The surface that this nanobody covers on L-fuculose phosphate aldolase from Methanocaldococcus jannaschii is made of two helical stretches and a neighbouring loop. It is rich in charged side chains, with a little methionine and leucine among them.

Target sequence: MDKKQFIKICRKLYDRKYVVGSGGNVSVKEGDKIYLTPTGSILGFLKEDDIAEMDLDGNVIKGKPTSEKNLHLMIYRKRNDINAIIHTHSLISTFLSTINKEIELLTPEGKIFLKKIGYVDYYEAGSLKLAEETAKRDEDVIILKNHGVVCLGKDLIDAYIKVEVLEEQAKLTLLNLLVKK

Starting nanobody: EVQLVESGGGLVQPGGSLRLSCAASGFAFSTFYMSWVRQAPGKGLEWIGVISSSEDADYNPSLKSLVTISRDNSKNTLYLQMNSLRAEDTATYYCARDLYYDESIDTPYLDIWGQGTTVTVSS

Structure prediction before any mutation:
Amino acid sequence: MDKKQFIKICRKLYDRKYVVGSGGNVSVKEGDKIYLTPTGSILGFLKEDDIAEMDLDGNVIKGKPTSEKNLHLMIYRKRNDINAIIHTHSLISTFLSTINKEIELLTPEGKIFLKKIGYVDYYEAGSLKLAEETAKRDEDVIILKNHGVVCLGKDLIDAYIKVEVLEEQAKLTLLNLLVKK
Amino acid sequence: EVQLVESGGGLVQPGGSLRLSCAASGFAFSTFYMSWVRQAPGKGLEWIGVISSSEDADYNPSLKSLVTISRDNSKNTLYLQMNSLRAEDTATYYCARDLYYDESIDTPYLDIWGQGTTVTVSS
């Protein structure tokens, strides 16, 4: 697993303000092992040795994984095509979910990279119910209503592109609402 | 080592009740769906039901009125409560770990099984 790329992506998420404080989490699956951001970490400050590890049976191998570890784990169990998961609190995407406005795919990048956006009702952060309901979705981009977003990729770069593209579609959706009178 | 161990079987009179337990170890029990399955002597396997990580249960329609599945994630234990037992409920009862329960596919994928516990309902 490319730990330098993992740390670089975490820093970009932090620097671009897709996460605030200790919010957000990232994982990569390689074989039967999952590498995850640790609980309570600030993504912009992570070092390679901070990366936690667990297996697909849910046994923790190294460190203390994110409080959303079961969200990541249950998605990987259902999706053999997914090897990276990024959970962020992208501001506009999350805001639109609090007012029950679905994000529109207003540009070719939105349609090409996101395809279809899934929605999950509000459940307690870190709960098994949130993990179960999210893992039932077959979309690669999932809005957790009143909470944040989850972007799935075949690799870490693919998941990261979806984070960026999703938030841009959310901004365009908001702007579209503002100009309609 | 991943293990499932059933207990609580035995002889019970018709009309009686029985609660079976399944102790899990070696894996993150709370994150798996868990199923109960039974096999009457000389018969095939009969799926009883499944319980999700968040404790939502789904049952074989023919058994739904007779059974309740529950779990205690803090104790890594799965339960099967059986009421109003009949002679035809005589079987070996198994707990199993369910990897891919999906209502739309209708095919459980039970990768780890216990050795079973025998229930005999005798008049």

Every structure and outcome here reflects how a computational model sees the interface, and none has been measured at the bench. Residues are numbered sequentially along each chain, not by an antibody scheme.

At the start, the binder's first recognition loop, CDR1, lies against target D57, G58 and N59 and reaches N70, L73 and R77. CDR2 meets target K129 and E132, while R97 of CDR3 forms a salt bridge with target D57. Swaps are always in the binder, and each mutant is built on and compared with the baseline, the best design so far.

S30Y/T31E/F32D changes CDR1, where S30 grazes target L128, T31 hydrogen-bonds to R77 and rests against N70 and L73, and F32 lies on D57 and R77. The mutant is predicted to bind far more weakly. No reliable placement emerges, but trading an aromatic ring for a carboxylate beside the target's acidic D57 plausibly costs packing and adds repulsion.

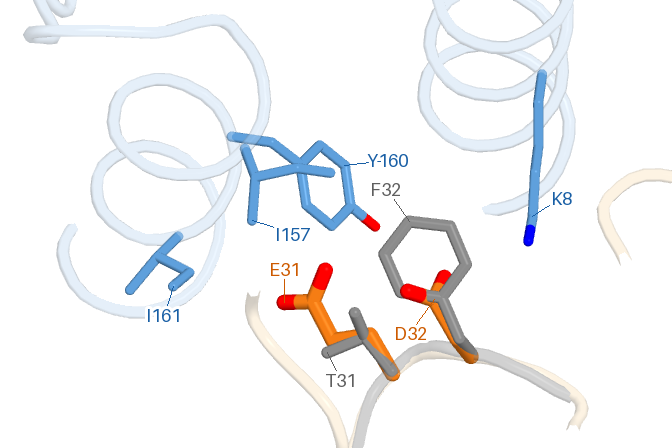
T31E and F32D near target K8, I157, Y160 and I161, with the old binder laid onto the new pose; old side chains are gray, new ones orange and target residues blue. These views use one predicted model apiece and draw its polar contacts as dashes; only those that persist from model to model count as bonds in the text.

In F27N/S54Y, the outgoing F27 of CDR1 brushes target D57 and N59, and S54 of CDR2 touches K129 and hydrogen-bonds to E132. These swaps are predicted to diminish binding greatly. The pose becomes uncertain. Tyrosine may not fit where serine bonds, or the phenylalanine may be needed to shape CDR1.

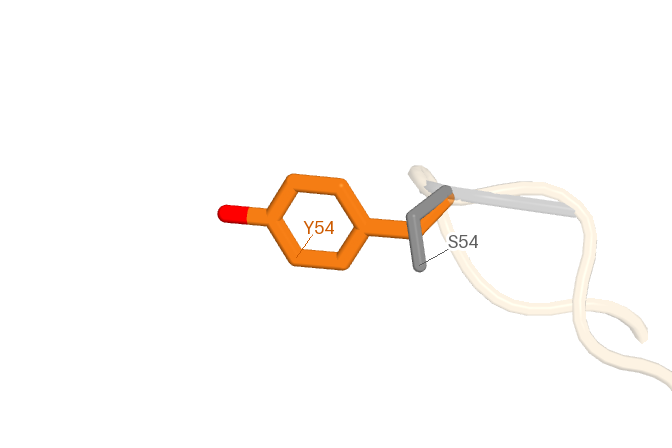
S54Y, with the old binder overlaid on the new pose and no target residue close enough to draw.

S30Y/Y33K/Y100E replaces Y33, which leans on target E132, along with S30 and CDR3's Y100, which skim L128 and R77 respectively. Predicted binding is much weaker. With no trustworthy pose, the cause stays open, though offering opposite charges to the target's E132 and R77 is evidently not enough here.

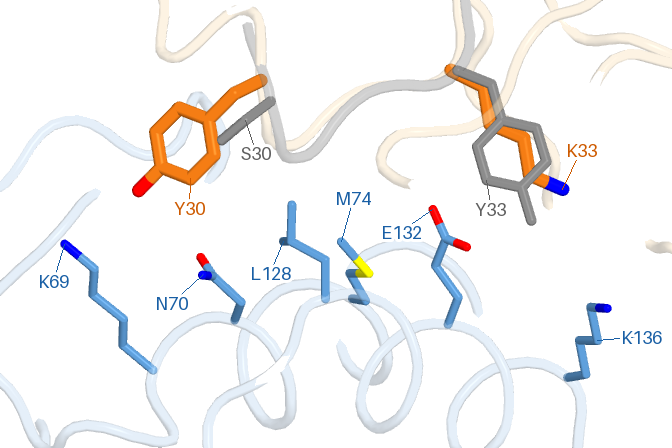
S30Y and Y33K with target K69, N70, M74, L128, E132 and K136.

S53P/I105T/P108A alters CDR2's S53, whose backbone hydrogen-bonds to target E132, and two CDR3 residues without lasting target contact. The combination is predicted to boost binding greatly and becomes the baseline. P53 nestles against target M74, L128 and E132, and binder E103 gains a salt bridge to K136, although T31 leaves target N70 and Y33 leaves E132. Proline's compact, nonpolar ring probably suits this patch and may stiffen the loop, but the CDR3 swaps could share the credit.

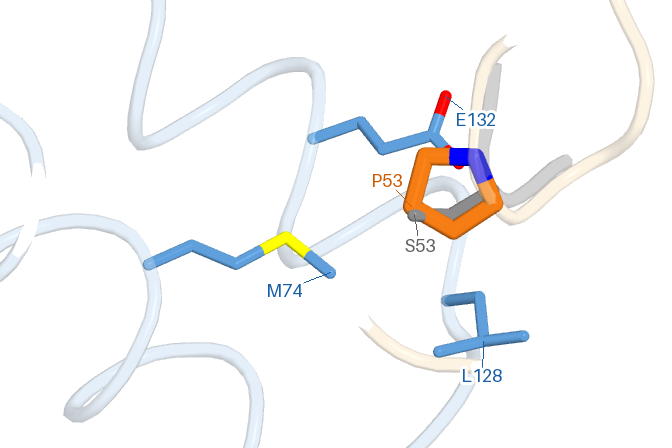
S53P with target M74, L128 and E132.

T105I/Y109R involves two CDR3 residues that do not consistently touch the target. Predicted binding is essentially unchanged, so the baseline stays. Neither new side chain engages, while binder Y100 loses a contact with target K78 and E103 its bridge to K136, which suggests that those contacts are dispensable.

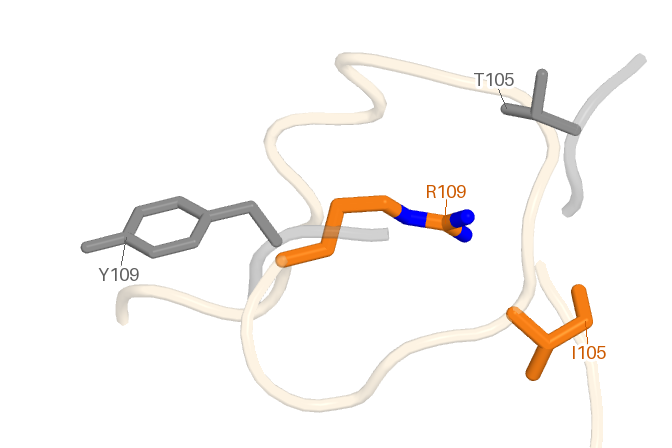
T105I and Y109R, with the old binder overlaid on the new pose and no target residue in drawing range.

T31L/P53S/A57T removes the T31 hydroxyl that bonds to target R77 and the proline lying on M74, L128 and E132; binder A57 has no stable contact. This mutant is predicted to bind more weakly. L31 touches target N70 and L73 but holds R77 only through its backbone, while S53 touches L128 and bonds to E132 without covering M74. The lost hydroxyl bond and the lost proline packing are both plausible causes.

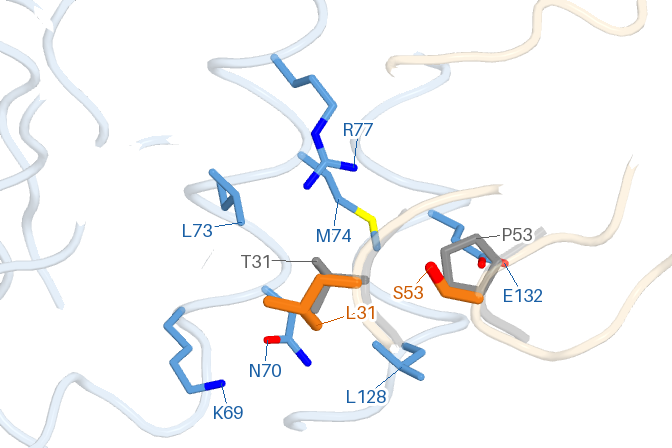
T31L and P53S with target K69, N70, L73, M74, R77, L128 and E132.

F32W/D56E enlarges the ring lying on target D57 and R77 and lengthens a CDR2 acid that pairs with K129 but sits near the like-charged E132. The pair is predicted to leave binding about level and is not kept. W32 retains both contacts and adds a hydrogen bond to the D57 backbone. E56 preserves the salt bridge, while binder S54 slips off K129. A larger aromatic thus appears tolerated at position 32.

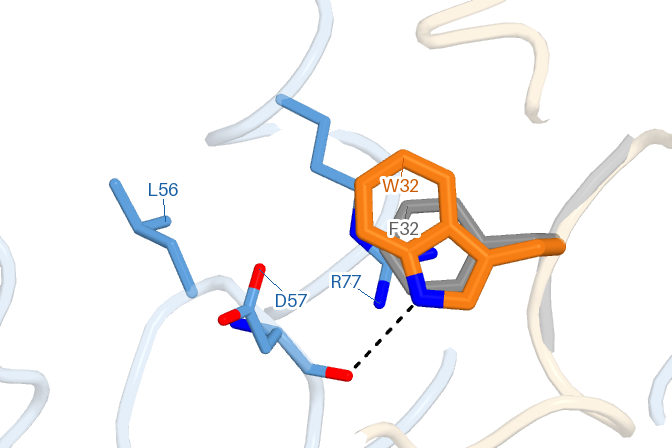
F32W with target L56, D57 and R77.

D56E/Y109R combines that same swap of the acid facing target K129 with one at Y109, which has no steady partner. Together they are predicted to strengthen binding, and both are carried forward. E56 bridges to K129 and here avoids target E132; R109 stays unengaged, and the contacts of binder S54 with K129 and E103 with K136 lapse. Reduced repulsion might help, but each swap has also appeared in a neutral mutant, so neither earns the credit alone.

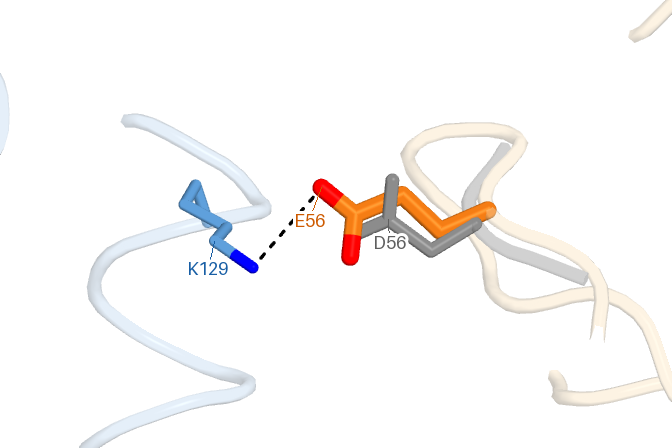
D56E with target K129.

A57T/D106R/L110I changes one CDR2 and two CDR3 residues, none in sustained contact with the target. The mutant is predicted to bind more tightly and takes over as the baseline. The new side chains make no steady contact either, but binder E103 regains its bridge to target K136, and E56 comes near the acidic E133. An indirect effect on loop shape or overall charge is possible; the contacts do not settle it.

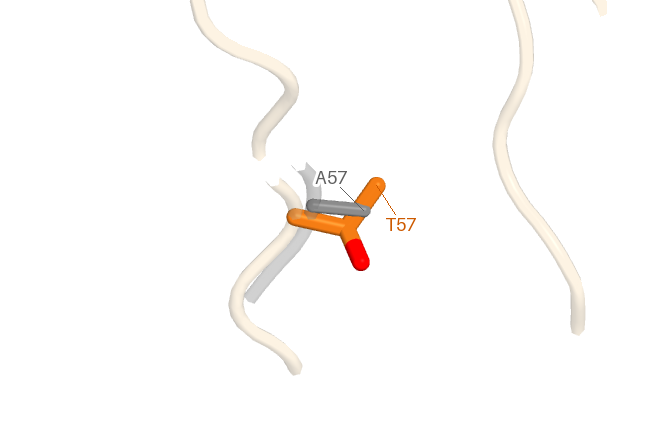
A57T, with no target residue near enough to draw.

T105I/T107R replaces two CDR3 threonines that have no regular target partner. Predicted binding holds about steady, and the baseline is retained. Isoleucine and arginine find no partner either, so these positions seem to accept quite different chemistry.

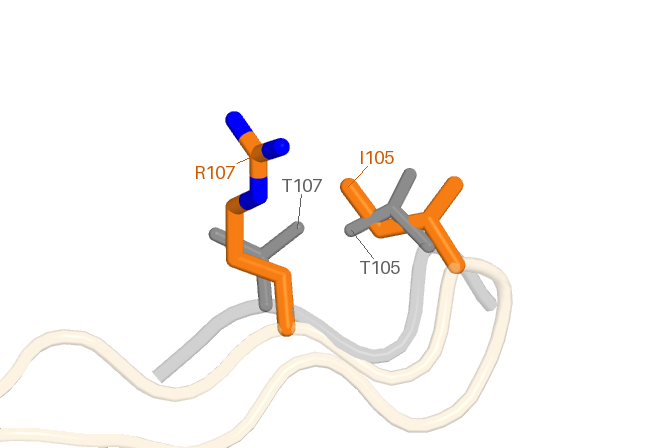
T105I and T107R, with no target residue near enough to draw.

F32L/Y33N/P53F acts on F32, against target D57 and R77; on Y33, now only skirting E132 and K136; and on P53, against M74, L128 and E132. The swaps are predicted to weaken binding severely. No dependable pose remains. CDR1 loses two aromatic rings as a bulky one enters proline's place, and either change could be responsible.

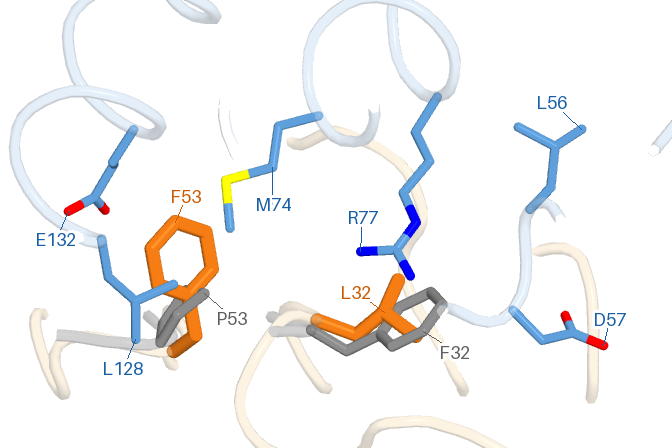
P53F and F32L with target L56, D57, M74, R77, L128 and E132.

F27N/T31S/F32A shrinks three CDR1 residues: F27 on target D57, T31 bonded to R77, and F32 against both. Binding is predicted to be far weaker. S31 keeps threonine's hydrogen bonds and N27 bonds to target N59, but A32 hardly reaches R77. Binder A28 also loses its backbone bond to D57 and its contact with G58, and binder R97 ends up near the like-charged R77. The phenylalanines probably help seat CDR1 on the target loop.

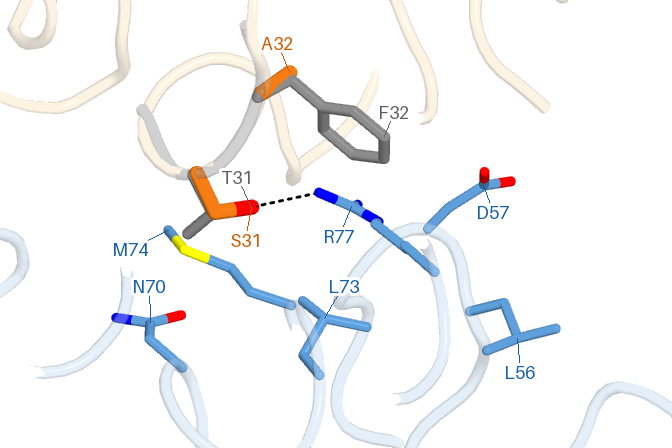
T31S and F32A with target L56, D57, N70, L73, M74 and R77.

In G26N/L99E/Y100Q, the original G26 bonds through its backbone to target N59, L99 grazes R77, and Y100 rests on K78. The set is predicted to diminish binding sharply. N26 loses the bond, E99 scarcely meets R77 despite its opposite charge, and Q100 shifts to R77, bonding to its backbone. Binder P53 also leaves target E132, and E103 leaves K136. Glycine may allow a backbone shape that asparagine holds less readily, though the CDR3 swaps could matter too.

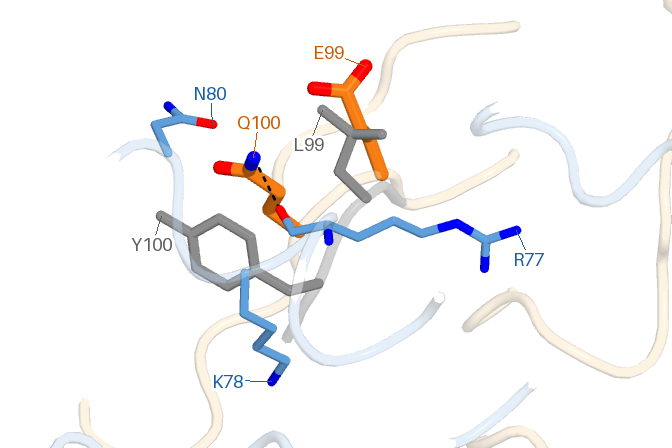
Y100Q and L99E with target R77, K78 and N80.

T31N/Y100G exchanges the threonine bonded to target R77 and strips away the ring lying on K78. This mutant is predicted to bind more weakly. N31 still bonds to R77, adds hydrogen bonds to target N70 and touches L73 and M74, while G100 only brushes R77. Extra contacts need not mean a gain: an amide gives up bonds to water as it enters an interface, and losing the tyrosine may cost something as well.

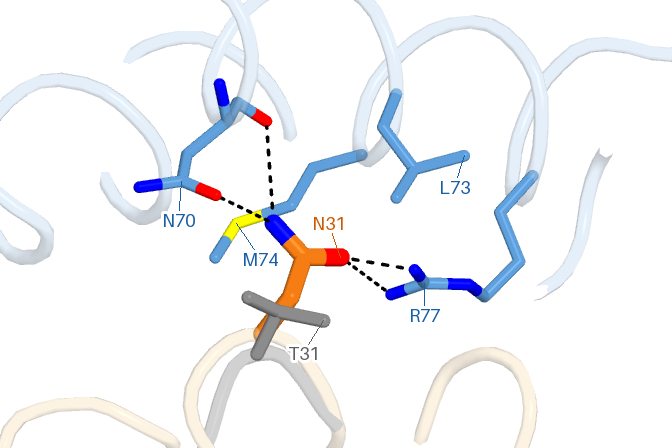
T31N with target N70, L73, M74 and R77.

G26N/P53F revisits the glycine bonded to target N59 and the proline seated on M74, L128 and E132. Much weaker binding is predicted. N26 again loses the backbone bond. F53 reaches M74 and E132 but not L128, and neighbouring binder S54 loses its backbone bond to E132. The large ring may displace CDR2, but its effect cannot be separated from that of G26N.

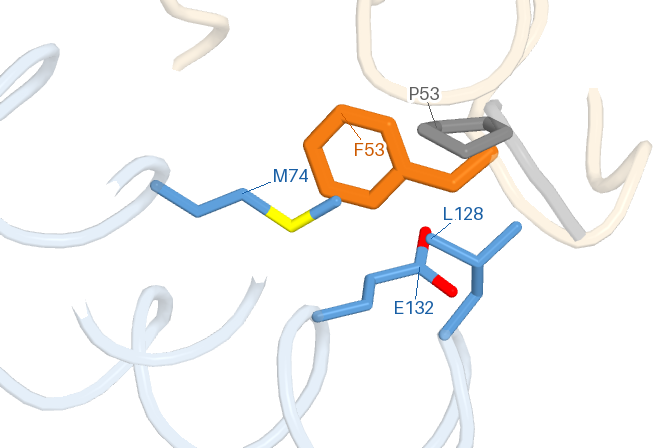
P53F with target M74, L128 and E132.

T31Q/S52R replaces two hydroxyl residues, T31 bonded to target R77 and S52 to E132. The prediction is for binding much like the baseline's, and neither swap is adopted. Q31 preserves the R77 bonds and touches N70, so a longer polar side chain can apparently fit. R52 lies against E132 but also near the target's positive K136, which may offset any attraction.

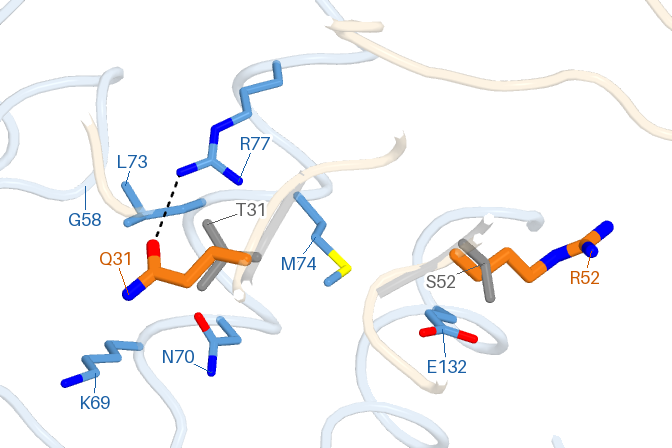
T31Q and S52R with target G58, K69, N70, L73, M74, R77 and E132.

T31N/I110F pairs a swap of the threonine holding target R77 with one at I110, which has no lasting contact. It is predicted to weaken binding. N31 again bonds to N70 and R77 and touches L73 and M74, F110 finds no partner, and binder Y100 comes off target K78. Either the asparagine or a shift in CDR3 could account for the decline.

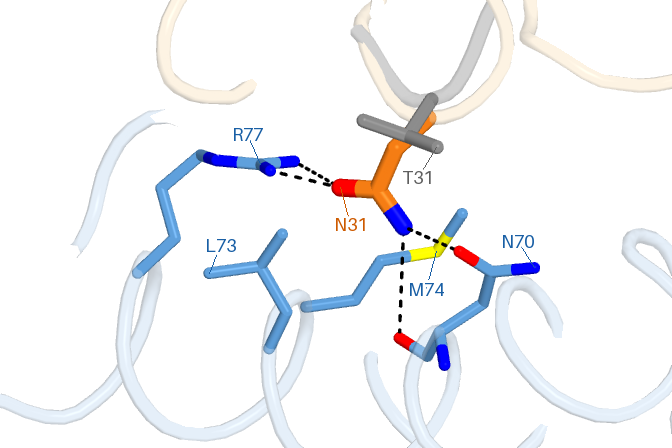
T31N beside target N70, L73, M74 and R77.

T31N/Y100G/I110L alters the partners of target R77 and K78 together with the unengaged I110. Predicted binding diminishes. N31 forms the same network around target N70 and R77, and neither G100 nor L110 holds a contact. Every mutant with N31 fares worse, but each also loses the tyrosine's contact with K78, so the two explanations remain entangled.

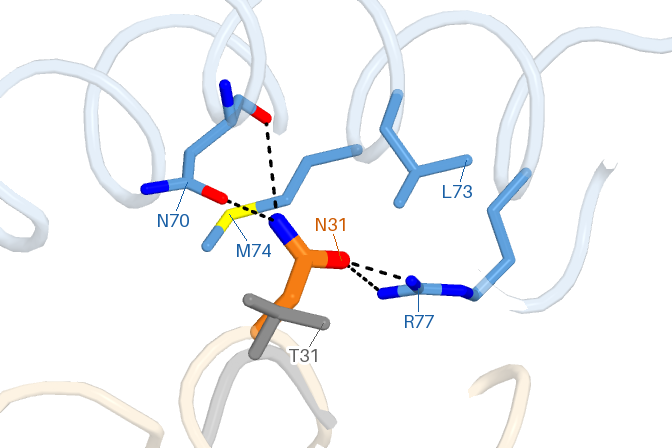
T31N among target N70, L73, M74 and R77.

A28H/P53N/Y100F spans all three loops: A28 bonds backbone to backbone with target D57 and touches G58, P53 covers M74, L128 and E132, and Y100 meets K78. The mutant is predicted to bind far more weakly. Its placement is too uncertain for contacts to be read. Histidine may crowd the target loop, and polar asparagine is probably a poor match for methionine and leucine.

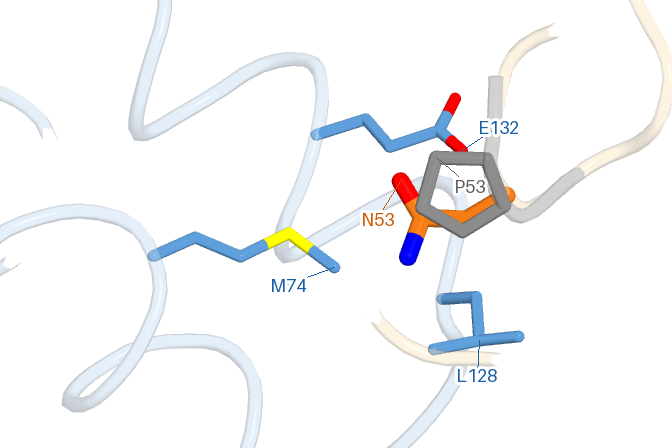
P53N with target M74, L128 and E132.

The best design overall carries S53P/D56E/A57T/I105T/D106R/P108A/Y109R/L110I. It is predicted to bind far more tightly than the start, with a confidently modelled interface.

Final nanobody: EVQLVESGGGLVQPGGSLRLSCAASGFAFSTFYMSWVRQAPGKGLEWIGVISPSEETDYNPSLKSLVTISRDNSKNTLYLQMNSLRAEDTATYYCARDLYYDESTRTARIDIWGQGTTVTVSS

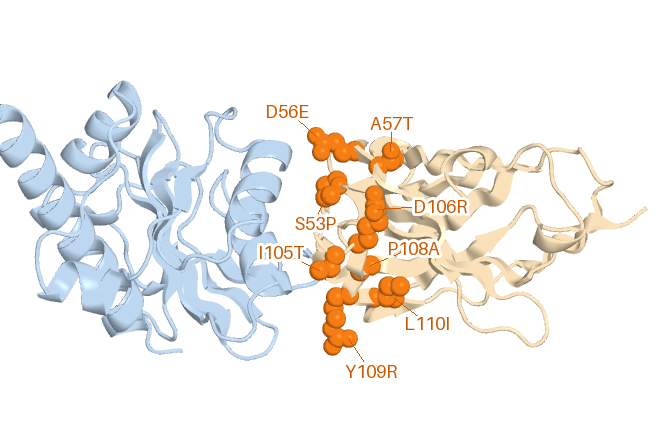
The whole final complex, with the target pale blue, the binder pale orange and side chains that differ from the start as orange spheres.

On this target, the predictions favor a CDR1 fitted closely to the loop from D57 to N59 and to R77. That means small G26 and A28 making backbone hydrogen bonds, phenylalanine at 27, and an aromatic ring at 32, where tryptophan also seems acceptable. Position 31 is best left as a threonine bonding to target R77, although glutamine appears tolerated. In CDR2, they favor a compact proline at 53 against target M74 and L128, flanked by serines that bond to E132, with an acid at 56 to pair with K129.

CDR3 supplies R97 for target D57, Y100 for K78 and E103 for K136, though the last two contacts can lapse without a predicted penalty. Binder positions 105 to 110 make little direct contact and offer the most room for variation. The predictions argue against combinations that strip CDR1 of its aromatic rings, put acids at 31 and 32, enlarge 26 or 28, or place a bulky or polar residue at 53. They also give no reason to trade established packing for additional hydrogen bonds.